Designing a nanobody against a nucleoside diphosphate kinase regulator

The target was the nucleoside diphosphate kinase regulator of Pseudorhodobacter turbinis, or possibly one domain of it. The site lay mostly on loops, bordered by strands and a little helix.

Target sequence: MPKIVIRKDEIIHVKTLTEGAMLRNPALADRMLEELGHARTVKSNPAPKNVVSIGNTVTYRDEATGQTNTVTLVYPEHADILRNRISIMTPVGVALFGLSVGAASYCDTRSDQRRLLTVIDVVPPSENESDNPL

Starting nanobody, 122 residues: QVQLVESGGGSVQPGGSLRLSCVVSGYTYFIYFMGWFRQVPGKGLEWVSGIDIDNGRTYYADSVKGRFTISQDNAKNTVYLQMNSLKPEDTAMYYCAALGAGTLGPGNFDYWGKGTQVTVSS

A model of the two together, with the target as the first chain:
């Protein structure tokens, strides 16, 4: 599995969310714990380039269908599917978080099927598109 | 193993109301967003409404906004669609669906009910 890259300012929040998910969504929490156990921690400033971080807009490809999707990765309380803002604490969010452009990871959405998602592009929030909260 | 079972469809006159229910059972811990789609015979699926299970945010297609209300009862694993001021153009098969990945497109919903018919006719 590729190592994820996590910004220093994301660590505590992501760990807290993961701990909070242990009872309601143990499979998702276990996946995030595995990723965090192998993660490379980097400085938050300057933000890492071409890495899926909270607030970034990510274009990814589902390798089984060839379909591409573009979403903005956010914390759960800011999820808004009409604005293509998806929570890190979803199957897609956990699979993409911390990946570099060109990397791929499996998305576990059900017990009998895995989707392979490849990160195509990562765009940081712009001043015109950036609307707190993250 | 996940099952979505719709109920509450039927025939009503224009201006009438119906309440659809979707009961979710089975292995459900990946489900984070639920919605309703509808289909008129010979046409594609149209997204109608949705709800984020975690934060409770609700969403509506413009064609139903103000007339339909989506809600959830987590104790019963049930999502409801209250449909008021029904019009003939609301006649369709209504499907409950649960999002597994991606965005609102039909290909991103992994779990689907068999549908319940709503008929609005004068």
């Amino acid at each position: 599995m590729p190592k994820i890259v996590i910004r220093k300012d994301e660590i505590i929040h992501v760990k807290t969310l993961t701990e909070g998910a242990m009872l309601r969504n143990p499979a998702l929490a276990d996946r995030m714990l595995e990723e965090l156990g192998h993660a490379r921690t980097v400085k938050s400033n300057p933000a890492p380039k071409n890495v899926v971080s909270i607030g970034n807009t990510v274009t990814y490809r589902d390798e089984a269908t060839g379909q591409t999707n573009t979403v903005t990765l956010v914390y759960p309380e800011h999820a808004d599917i009409l604005r293509n803002r998806i929570s890190i604490m979803t199957p897609v969010g956990v699979a993409l978080f911390g990946l570099s452009v060109g990397a791929a990871s499996y998305c576990d959405t059900r017990s009998d099927q895995r989707r392979l998602l490849t990160v195509i592009d990562v765009v940081p929030p712009s001043e015109n598109e950036s609307d707190n909260p993250l | 193993q996940v099952q979505l079972v719709e109920s509450g469809g039927g025939s009503v006159q224009p201006g009438g109301s119906l309440r659809l229910s979707c009961v979710v059972s089975g292995y459900t811990y990946f489900i984070y967003f639920m919605g309703w789609f509808r289909q008129v015979p010979g046409k594609g699926l149209e997204w109608v409404s949705g709800i984020d299970i975690d934060n409770g945010r609700t969403y509506y297609a413009d064609s139903v906004k103000g007339r339909f209300t989506i809600s959830q009862d987590n104790a019963k694993n049930t999502v409801y669609l209250q449909m008021n001021s029904l019009k003939p153009e609301d006649t369709a098969m209504y499907y409950c669906a649960a999002l597994g990945a991606g965005t609102l497109g039909p290909g991103n919903f992994d779990y689907w009910g068999k549908g319940t018919q709503v008929t609005v006719s004068s």

Residues are numbered sequentially along each chain, without an antibody numbering scheme. All structures and binding changes were computed from modelled interfaces, and none was measured.

At the start, the binder's CDR2 lay against the target loop from Pro76 to Leu82, with binder Phe33 and Leu104 also resting on target Ile81. CDR1 reached target Asn25, Thr90 and Pro91, and both CDR1 and CDR3 met target Thr109 and Arg110. Each step made substitutions in the current lead, the best design so far, and was compared with it.

Step 1 introduced Tyr29→Met/Asn55→Leu/Tyr59→Phe, and the predicted verdict for binding was severe impairment. The variant could not be placed reliably on the target. In CDR2, Asn55 had hydrogen-bonded to the backbone of target Pro76 and Ala79, and Tyr59 to target Asp80. Leucine and phenylalanine lack the necessary polar groups, a plausible cause, although CDR1 also lost the Tyr29 ring from target Ala27.

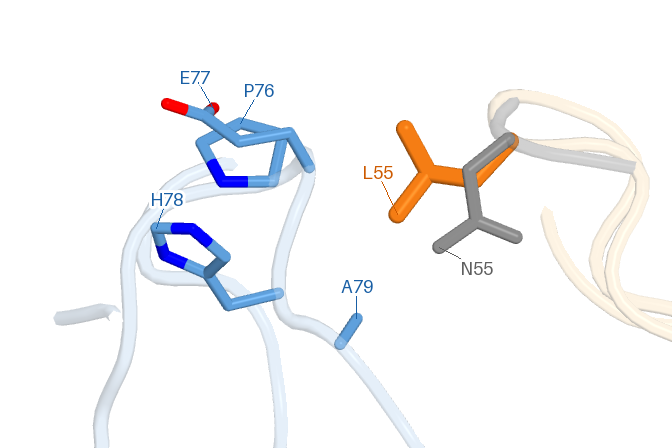
Asn55→Leu laid onto the earlier pose beside target Pro76 to Ala79, with the old side chain gray, the new one orange and target residues blue. The close-ups each come from a single predicted structure, whose polar contacts are dashed; the text counts only contacts that most of the models share.

In step 2, Phe30→Ile/Asp54→Leu/Gly100→His seemed to leave predicted affinity about where it was. Ile30 kept the ring's packing on target Thr109 and Arg110 but not Asp108, and Leu54 gave up a salt bridge to target Arg24. In CDR3, His100 packed on target Thr109 and Arg115 and hydrogen-bonded to the latter. Gains and losses may have cancelled, and the lead was unchanged.

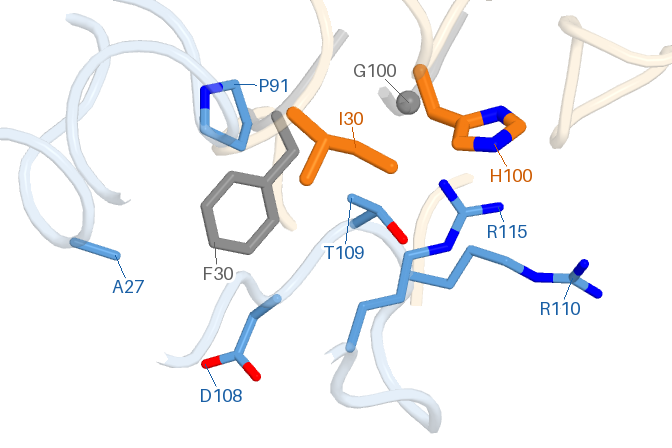
Phe30→Ile and Gly100→His with target Asp108, Thr109, Arg110 and Arg115.

Step 3, Tyr29→Asn/Phe30→Trp/Tyr59→Arg, was computed to be strongly unfavorable. No dependable pose emerged. Tyr59 had combined hydrogen bonding with packing along target Asp80, Ile81 and Leu82, and a flexible, charged arginine probably imitated that ring poorly. The CDR1 substitutions may have contributed too.

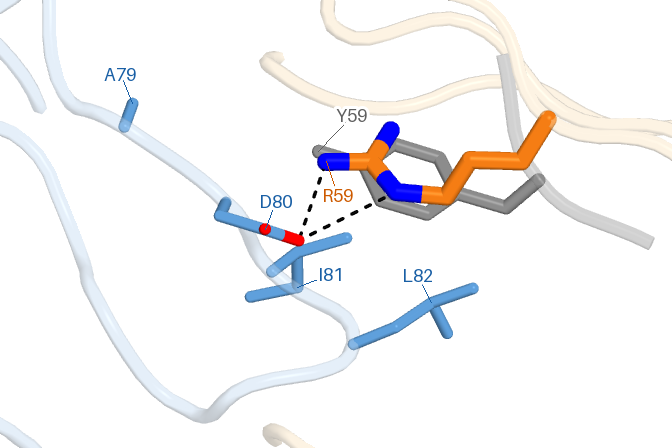
Tyr59→Arg with target Ala79, Asp80, Ile81 and Leu82.

When step 4 put Tyr29→Val/Arg57→Leu into the current lead, modelled binding was greatly weakened. The binding geometry became uncertain. Arg57 in CDR2 had formed a salt bridge with target Asp80 and a hydrogen bond to the target's Ala79 backbone, neither of which a leucine side chain can make. Valine also offered less reach toward target Ala27.

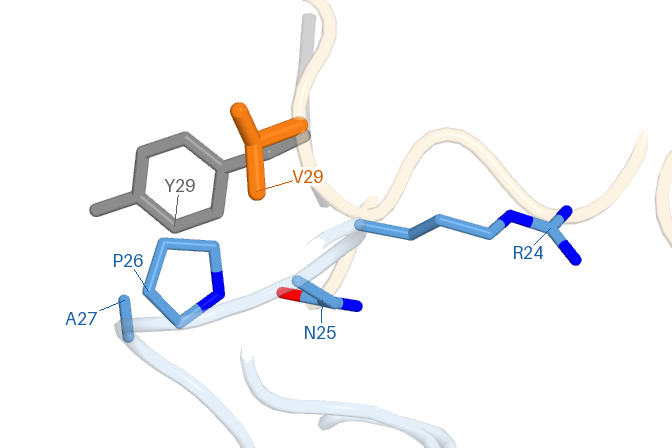
Tyr29→Val laid onto the earlier pose near target Arg24 to Ala27.

With Arg57→Asn/Ala101→Leu in step 5, the predicted verdict was heavy impairment. The model settled on no clear arrangement. Asparagine is polar, but shorter than arginine and uncharged. Binder Ala101 had already packed against target Thr109, so leucine may have lacked room there.

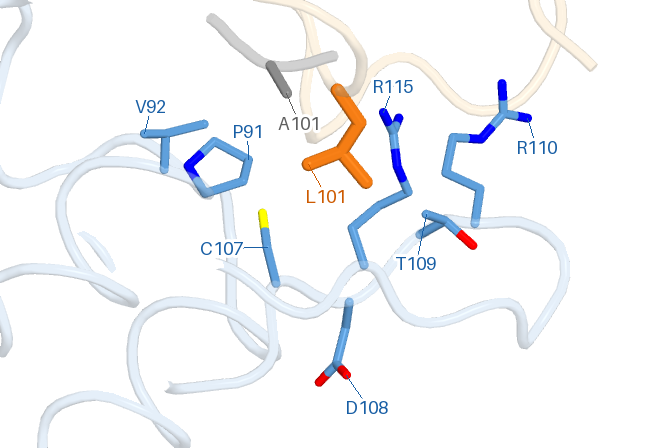
Ala101→Leu among target Pro91, Val92, Cys107 to Arg110 and Arg115.

It appeared in step 6 that Phe30→Asn/Gly102→Val/Leu104→Met left predicted affinity lower. There was no trustworthy pose to inspect. Asparagine removed the ring that had covered target Asp108 to Arg110, and methionine altered the CDR3 side chain resting on target Ile81 and Leu82. Gly102 had only brushed target Tyr60, Ile86 and Val92, but valine could have restricted the binder's loop.

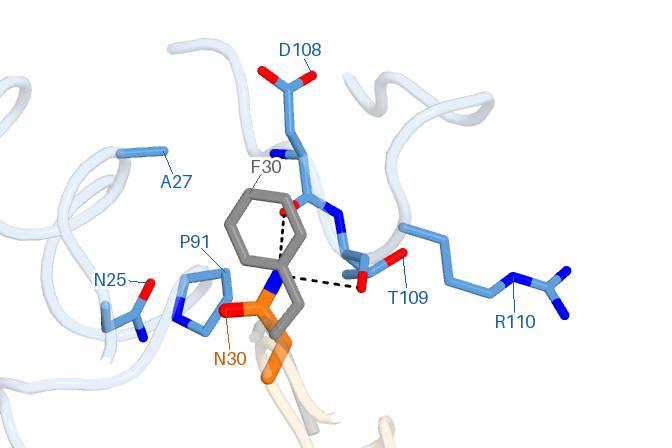
Phe30→Asn with target Asn25, Ala27, Pro91 and Asp108 to Arg110.

For step 7, Asp54→Glu/Tyr59→Asn/Tyr111→Phe, the prediction was highly unfavorable. The complex was poorly defined. Glu54 retained the charge that had paired with target Arg24, but Asn59 had no ring to lay on target Ile81 and Leu82, and Phe111 lacked the hydroxyl that presumably bonded to the target's Thr109 backbone.

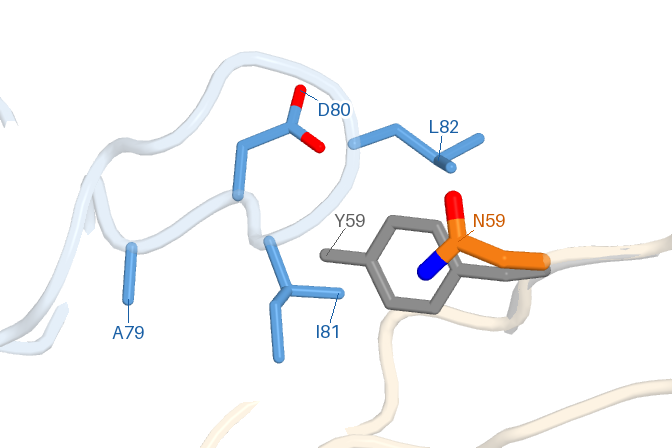
Tyr59→Asn laid onto the earlier pose beside target Ala79 to Leu82.

Once Tyr32→Met/Arg57→Thr was introduced in step 8, computed binding was much weaker. The nanobody found no convincing placement. Tyr32 in CDR1 had packed on target Thr90 and Pro91, and proline makes a good partner for an aromatic face. Losing that ring, or the long cationic side chain at binder position 57, could explain the result.

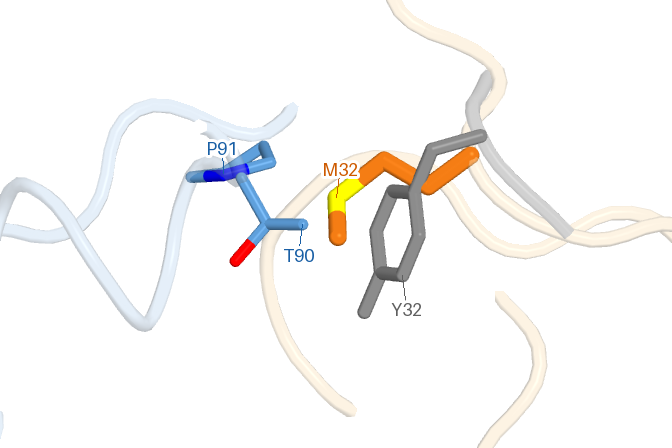
Tyr32→Met laid onto the earlier pose beside target Thr90 and Pro91.

Step 9 brought in Arg57→Lys/Gly105→Arg, and the predicted verdict was improvement. Lys57 kept the hydrogen bond to the target's Ala79 backbone but lost the salt bridge and packing with target Asp80. Arg105 in CDR3 made no lasting contact. Elsewhere, binder Tyr111 gained a hydrogen bond to the backbone of target Ser111, while binder Phe30 left target Arg110. These contacts did not readily explain the gain. Both substitutions were carried forward as the current lead.

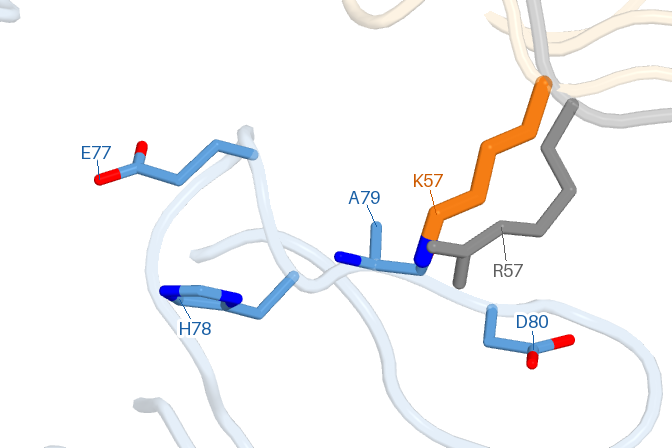
Arg57→Lys beside target Glu77, His78, Ala79 and Asp80.

In step 10, Tyr32→Trp/Gly107→Glu/Tyr111→Gln seemed to leave modelled affinity higher. Trp32 kept target Thr90 and Pro91 and also reached Ile81, its larger ring spanning both patches. Binder Glu107 grazed target Gln67, while Gln111 lost the bond to target Ser111. Binder Arg105 now hydrogen-bonded to Gln67 and Asn69 on the target's strand, and binder Tyr29 moved from target Asn25 and Ala27 to Arg110. The wider packing and new bonds probably helped, though no substitution could be credited alone. All three entered the current lead.

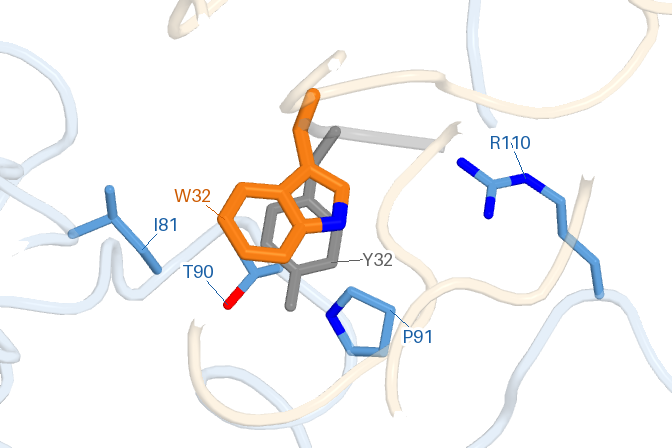
Tyr32→Trp with target Ile81, Thr90, Pro91 and Arg110.

Step 11, Lys57→Arg/Gly100→Ile/Asn108→Gly, was predicted to be very unfavorable. Arg57 regained the salt bridge to target Asp80 but lost the bond to Ala79, and Ile100 packed on target Thr109. Binder Gly108 made no steady contact. Meanwhile Trp32 came off target Pro91, suggesting that the added contacts came at the expense of the existing fit.

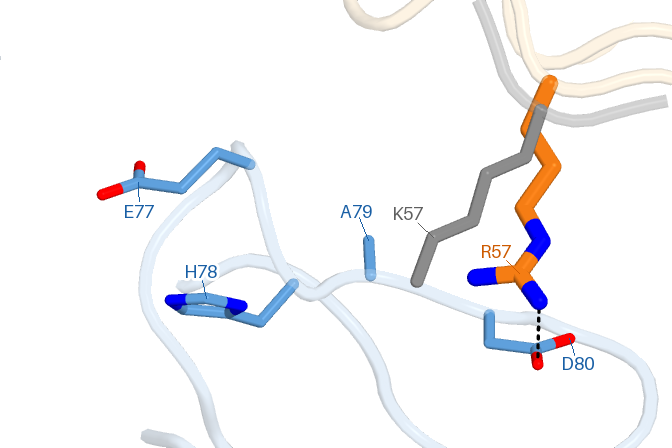
Lys57→Arg next to target Glu77 to Asp80.

When Phe30→Asn/Tyr59→Arg/Leu99→Asp entered the lead in step 12, predicted binding fell sharply. The pose could not be established. Phe30, by now on target Asn25, and Tyr59, along target Asp80 to Leu82, both lost their rings. Asp99 in CDR3 replaced a side chain that had skimmed target Ile81, probably a poor neighbor for a charge.

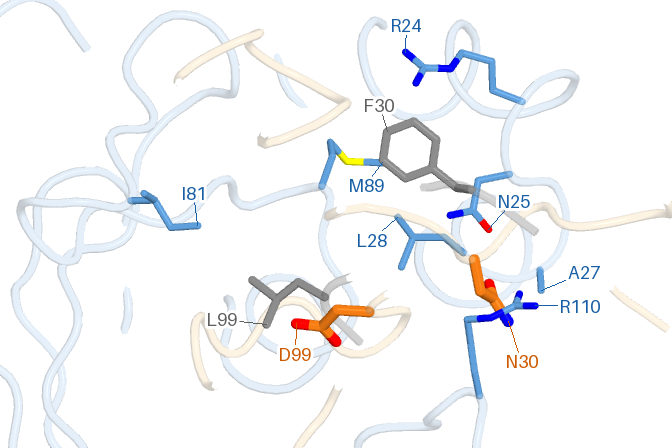
Phe30→Asn and Leu99→Asp with target residues including Asn25, Ile81 and Met89.

For Ile31→Thr/Lys57→Arg/Leu99→Val in step 13, the computed verdict was major impairment. Arg57 kept the bond to the target's Ala79 backbone, and Thr31 and Val99 only grazed target Arg110 and Ile81 respectively. Target Gln67 exchanged its hydrogen bond with binder Arg105 for one with binder Glu107. Such modest shifts did not account for so large a loss.

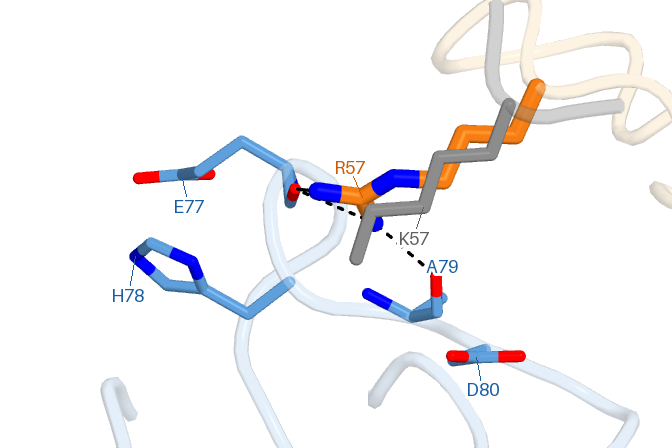
Lys57→Arg alongside target Glu77, His78, Ala79 and Asp80.

It appeared that step 14, Phe30→Glu/Thr103→Tyr, left predicted affinity far lower. No reliable complex was obtained. Glutamate replaced the ring on target Asn25 with a charge. Thr103 in CDR3 had lightly touched target Asn69, Val71 and Asn84, where tyrosine may have been too bulky.

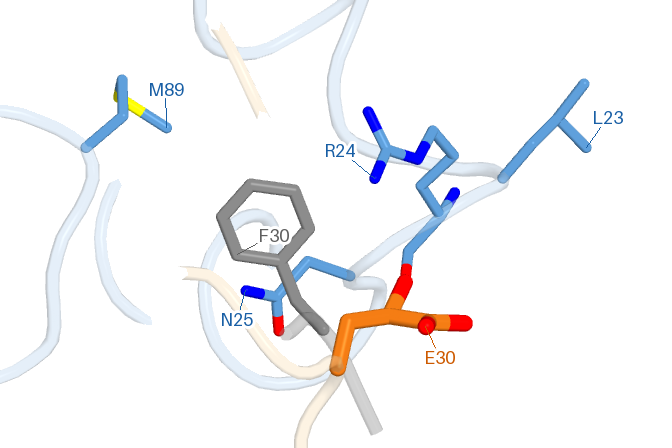
Phe30→Glu near target Leu23, Arg24, Asn25 and Met89.

Step 15, Phe33→Leu/Arg105→Ala/Asp110→Glu, was modelled as strongly unfavorable. Leu33 still packed on target Ile81, and binder Glu110 gained salt bridges to target Arg110 and Arg115. However, Ala105 could not bond to target Gln67 and Asn69, and binder Asn55 lost its bond to target Ala79. The new ion pairs apparently did not compensate.

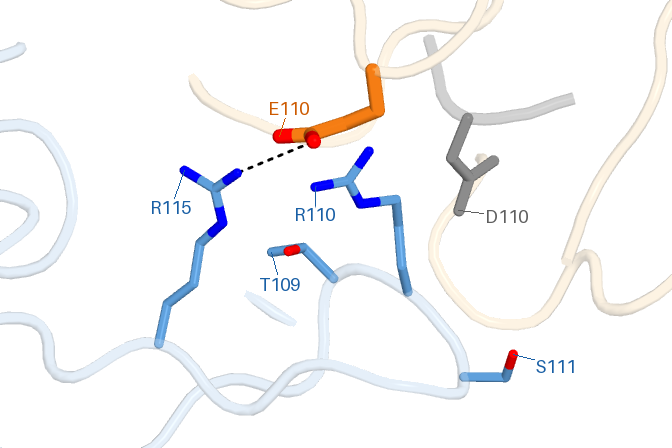
Asp110→Glu with target Thr109, Arg110, Ser111 and Arg115.

With Tyr29→Ile/Phe30→Trp/Asn108→His introduced in step 16, binding was predicted to weaken. Ile29 gave up the packing on target Arg110, while Trp30 spread over target Ala27 and Asp108 to Arg110. Binder His108 hydrogen-bonded to target Gln67, but Arg105 lost its bonds to both Gln67 and Asn69, which may have been the poorer bargain.

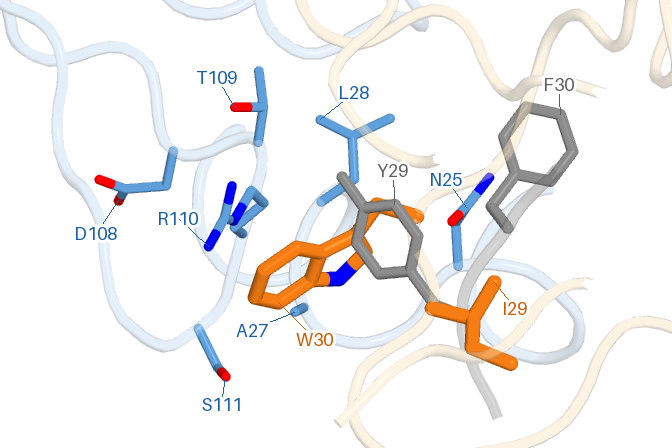
Phe30→Trp and Tyr29→Ile with target Asn25, Ala27, Leu28 and Asp108 to Ser111.

Step 17 made Tyr27→Gln/Phe30→Trp/Asn108→Glu, and the predicted verdict was severe impairment. Trp30 packed on target Thr109 and Arg110 and bonded to the Thr109 backbone, while binder Gln27 and Glu108 made only glancing contacts. Binder Asp110 gained a salt bridge to target Arg115. Yet Trp32 lost target Pro91 and Asn55 lost target Ala79, so the binder may have shifted away from more valuable contacts.

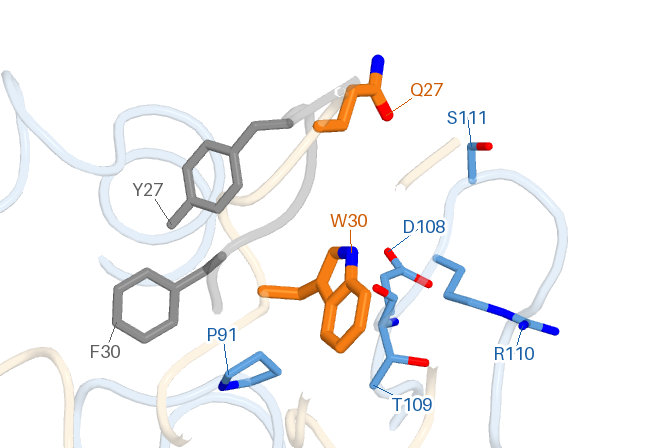
Phe30→Trp and Tyr27→Gln near target Pro91 and Asp108 to Ser111, with the old binder laid onto the new pose.

In step 18, Phe30→Tyr/Asp52→Leu seemed to leave computed affinity essentially unchanged. Tyr30 packed on target Leu28 and Pro91 instead of Asn25, and Leu52 in CDR2 packed on target Ala79 and Asp80. Binder Lys57 traded its Ala79 bond for a salt bridge with Asp80. The exchanges apparently balanced, and the current lead stood.

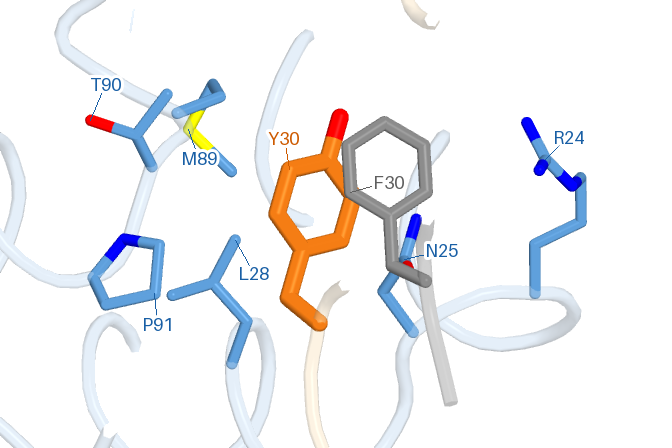
Phe30→Tyr with target Arg24, Asn25, Leu28 and Met89 to Pro91.

The best design overall was that of step 10, carrying Tyr32→Trp/Arg57→Lys/Gly105→Arg/Gly107→Glu/Tyr111→Gln. It was predicted to bind far better than the start, with moderate confidence in its interface.

Final sequence: QVQLVESGGGSVQPGGSLRLSCVVSGYTYFIWFMGWFRQVPGKGLEWVSGIDIDNGKTYYADSVKGRFTISQDNAKNTVYLQMNSLKPEDTAMYYCAALGAGTLRPENFDQWGKGTQVTVSS

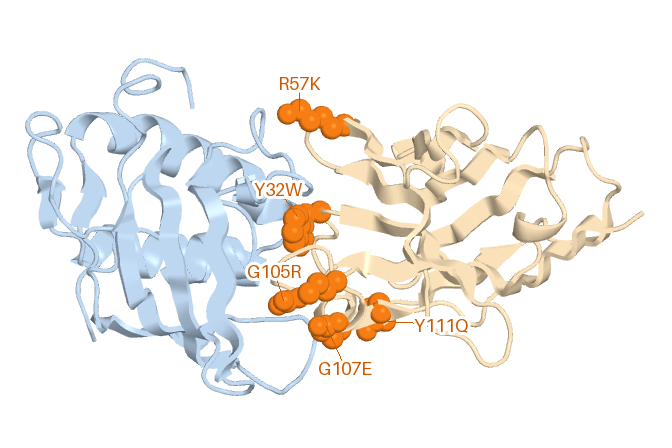
The final complex, with the target pale blue, the binder pale orange and side chains that differ from the start as orange spheres.

Since substitutions always came in groups, the lessons for single positions remained inferences. The predictions favored a hydrophobic cluster around target Ile81, built from binder Trp32, Phe33, Tyr59 and Leu104, with the tryptophan also covering target Thr90 and Pro91. They favored hydrogen-bond donors for the target's Pro76 to Asp80 loop, namely binder Asn55, Lys57 and the Tyr59 hydroxyl, and a long donor, binder Arg105, for target Gln67 and Asn69. Binder Tyr29 and Asp110 completed the interface against target Arg110.

The predictions went against every variant that replaced binder Tyr29 or Tyr59, put an uncharged residue at position 57, or returned Lys57 to arginine. Binder position 30 tolerated isoleucine or tyrosine, whereas asparagine, glutamate and tryptophan appeared only in poorer designs. Extra salt bridges were not favored when they came with a looser hold on target Ala79, Pro91 or the Gln67 and Asn69 pair.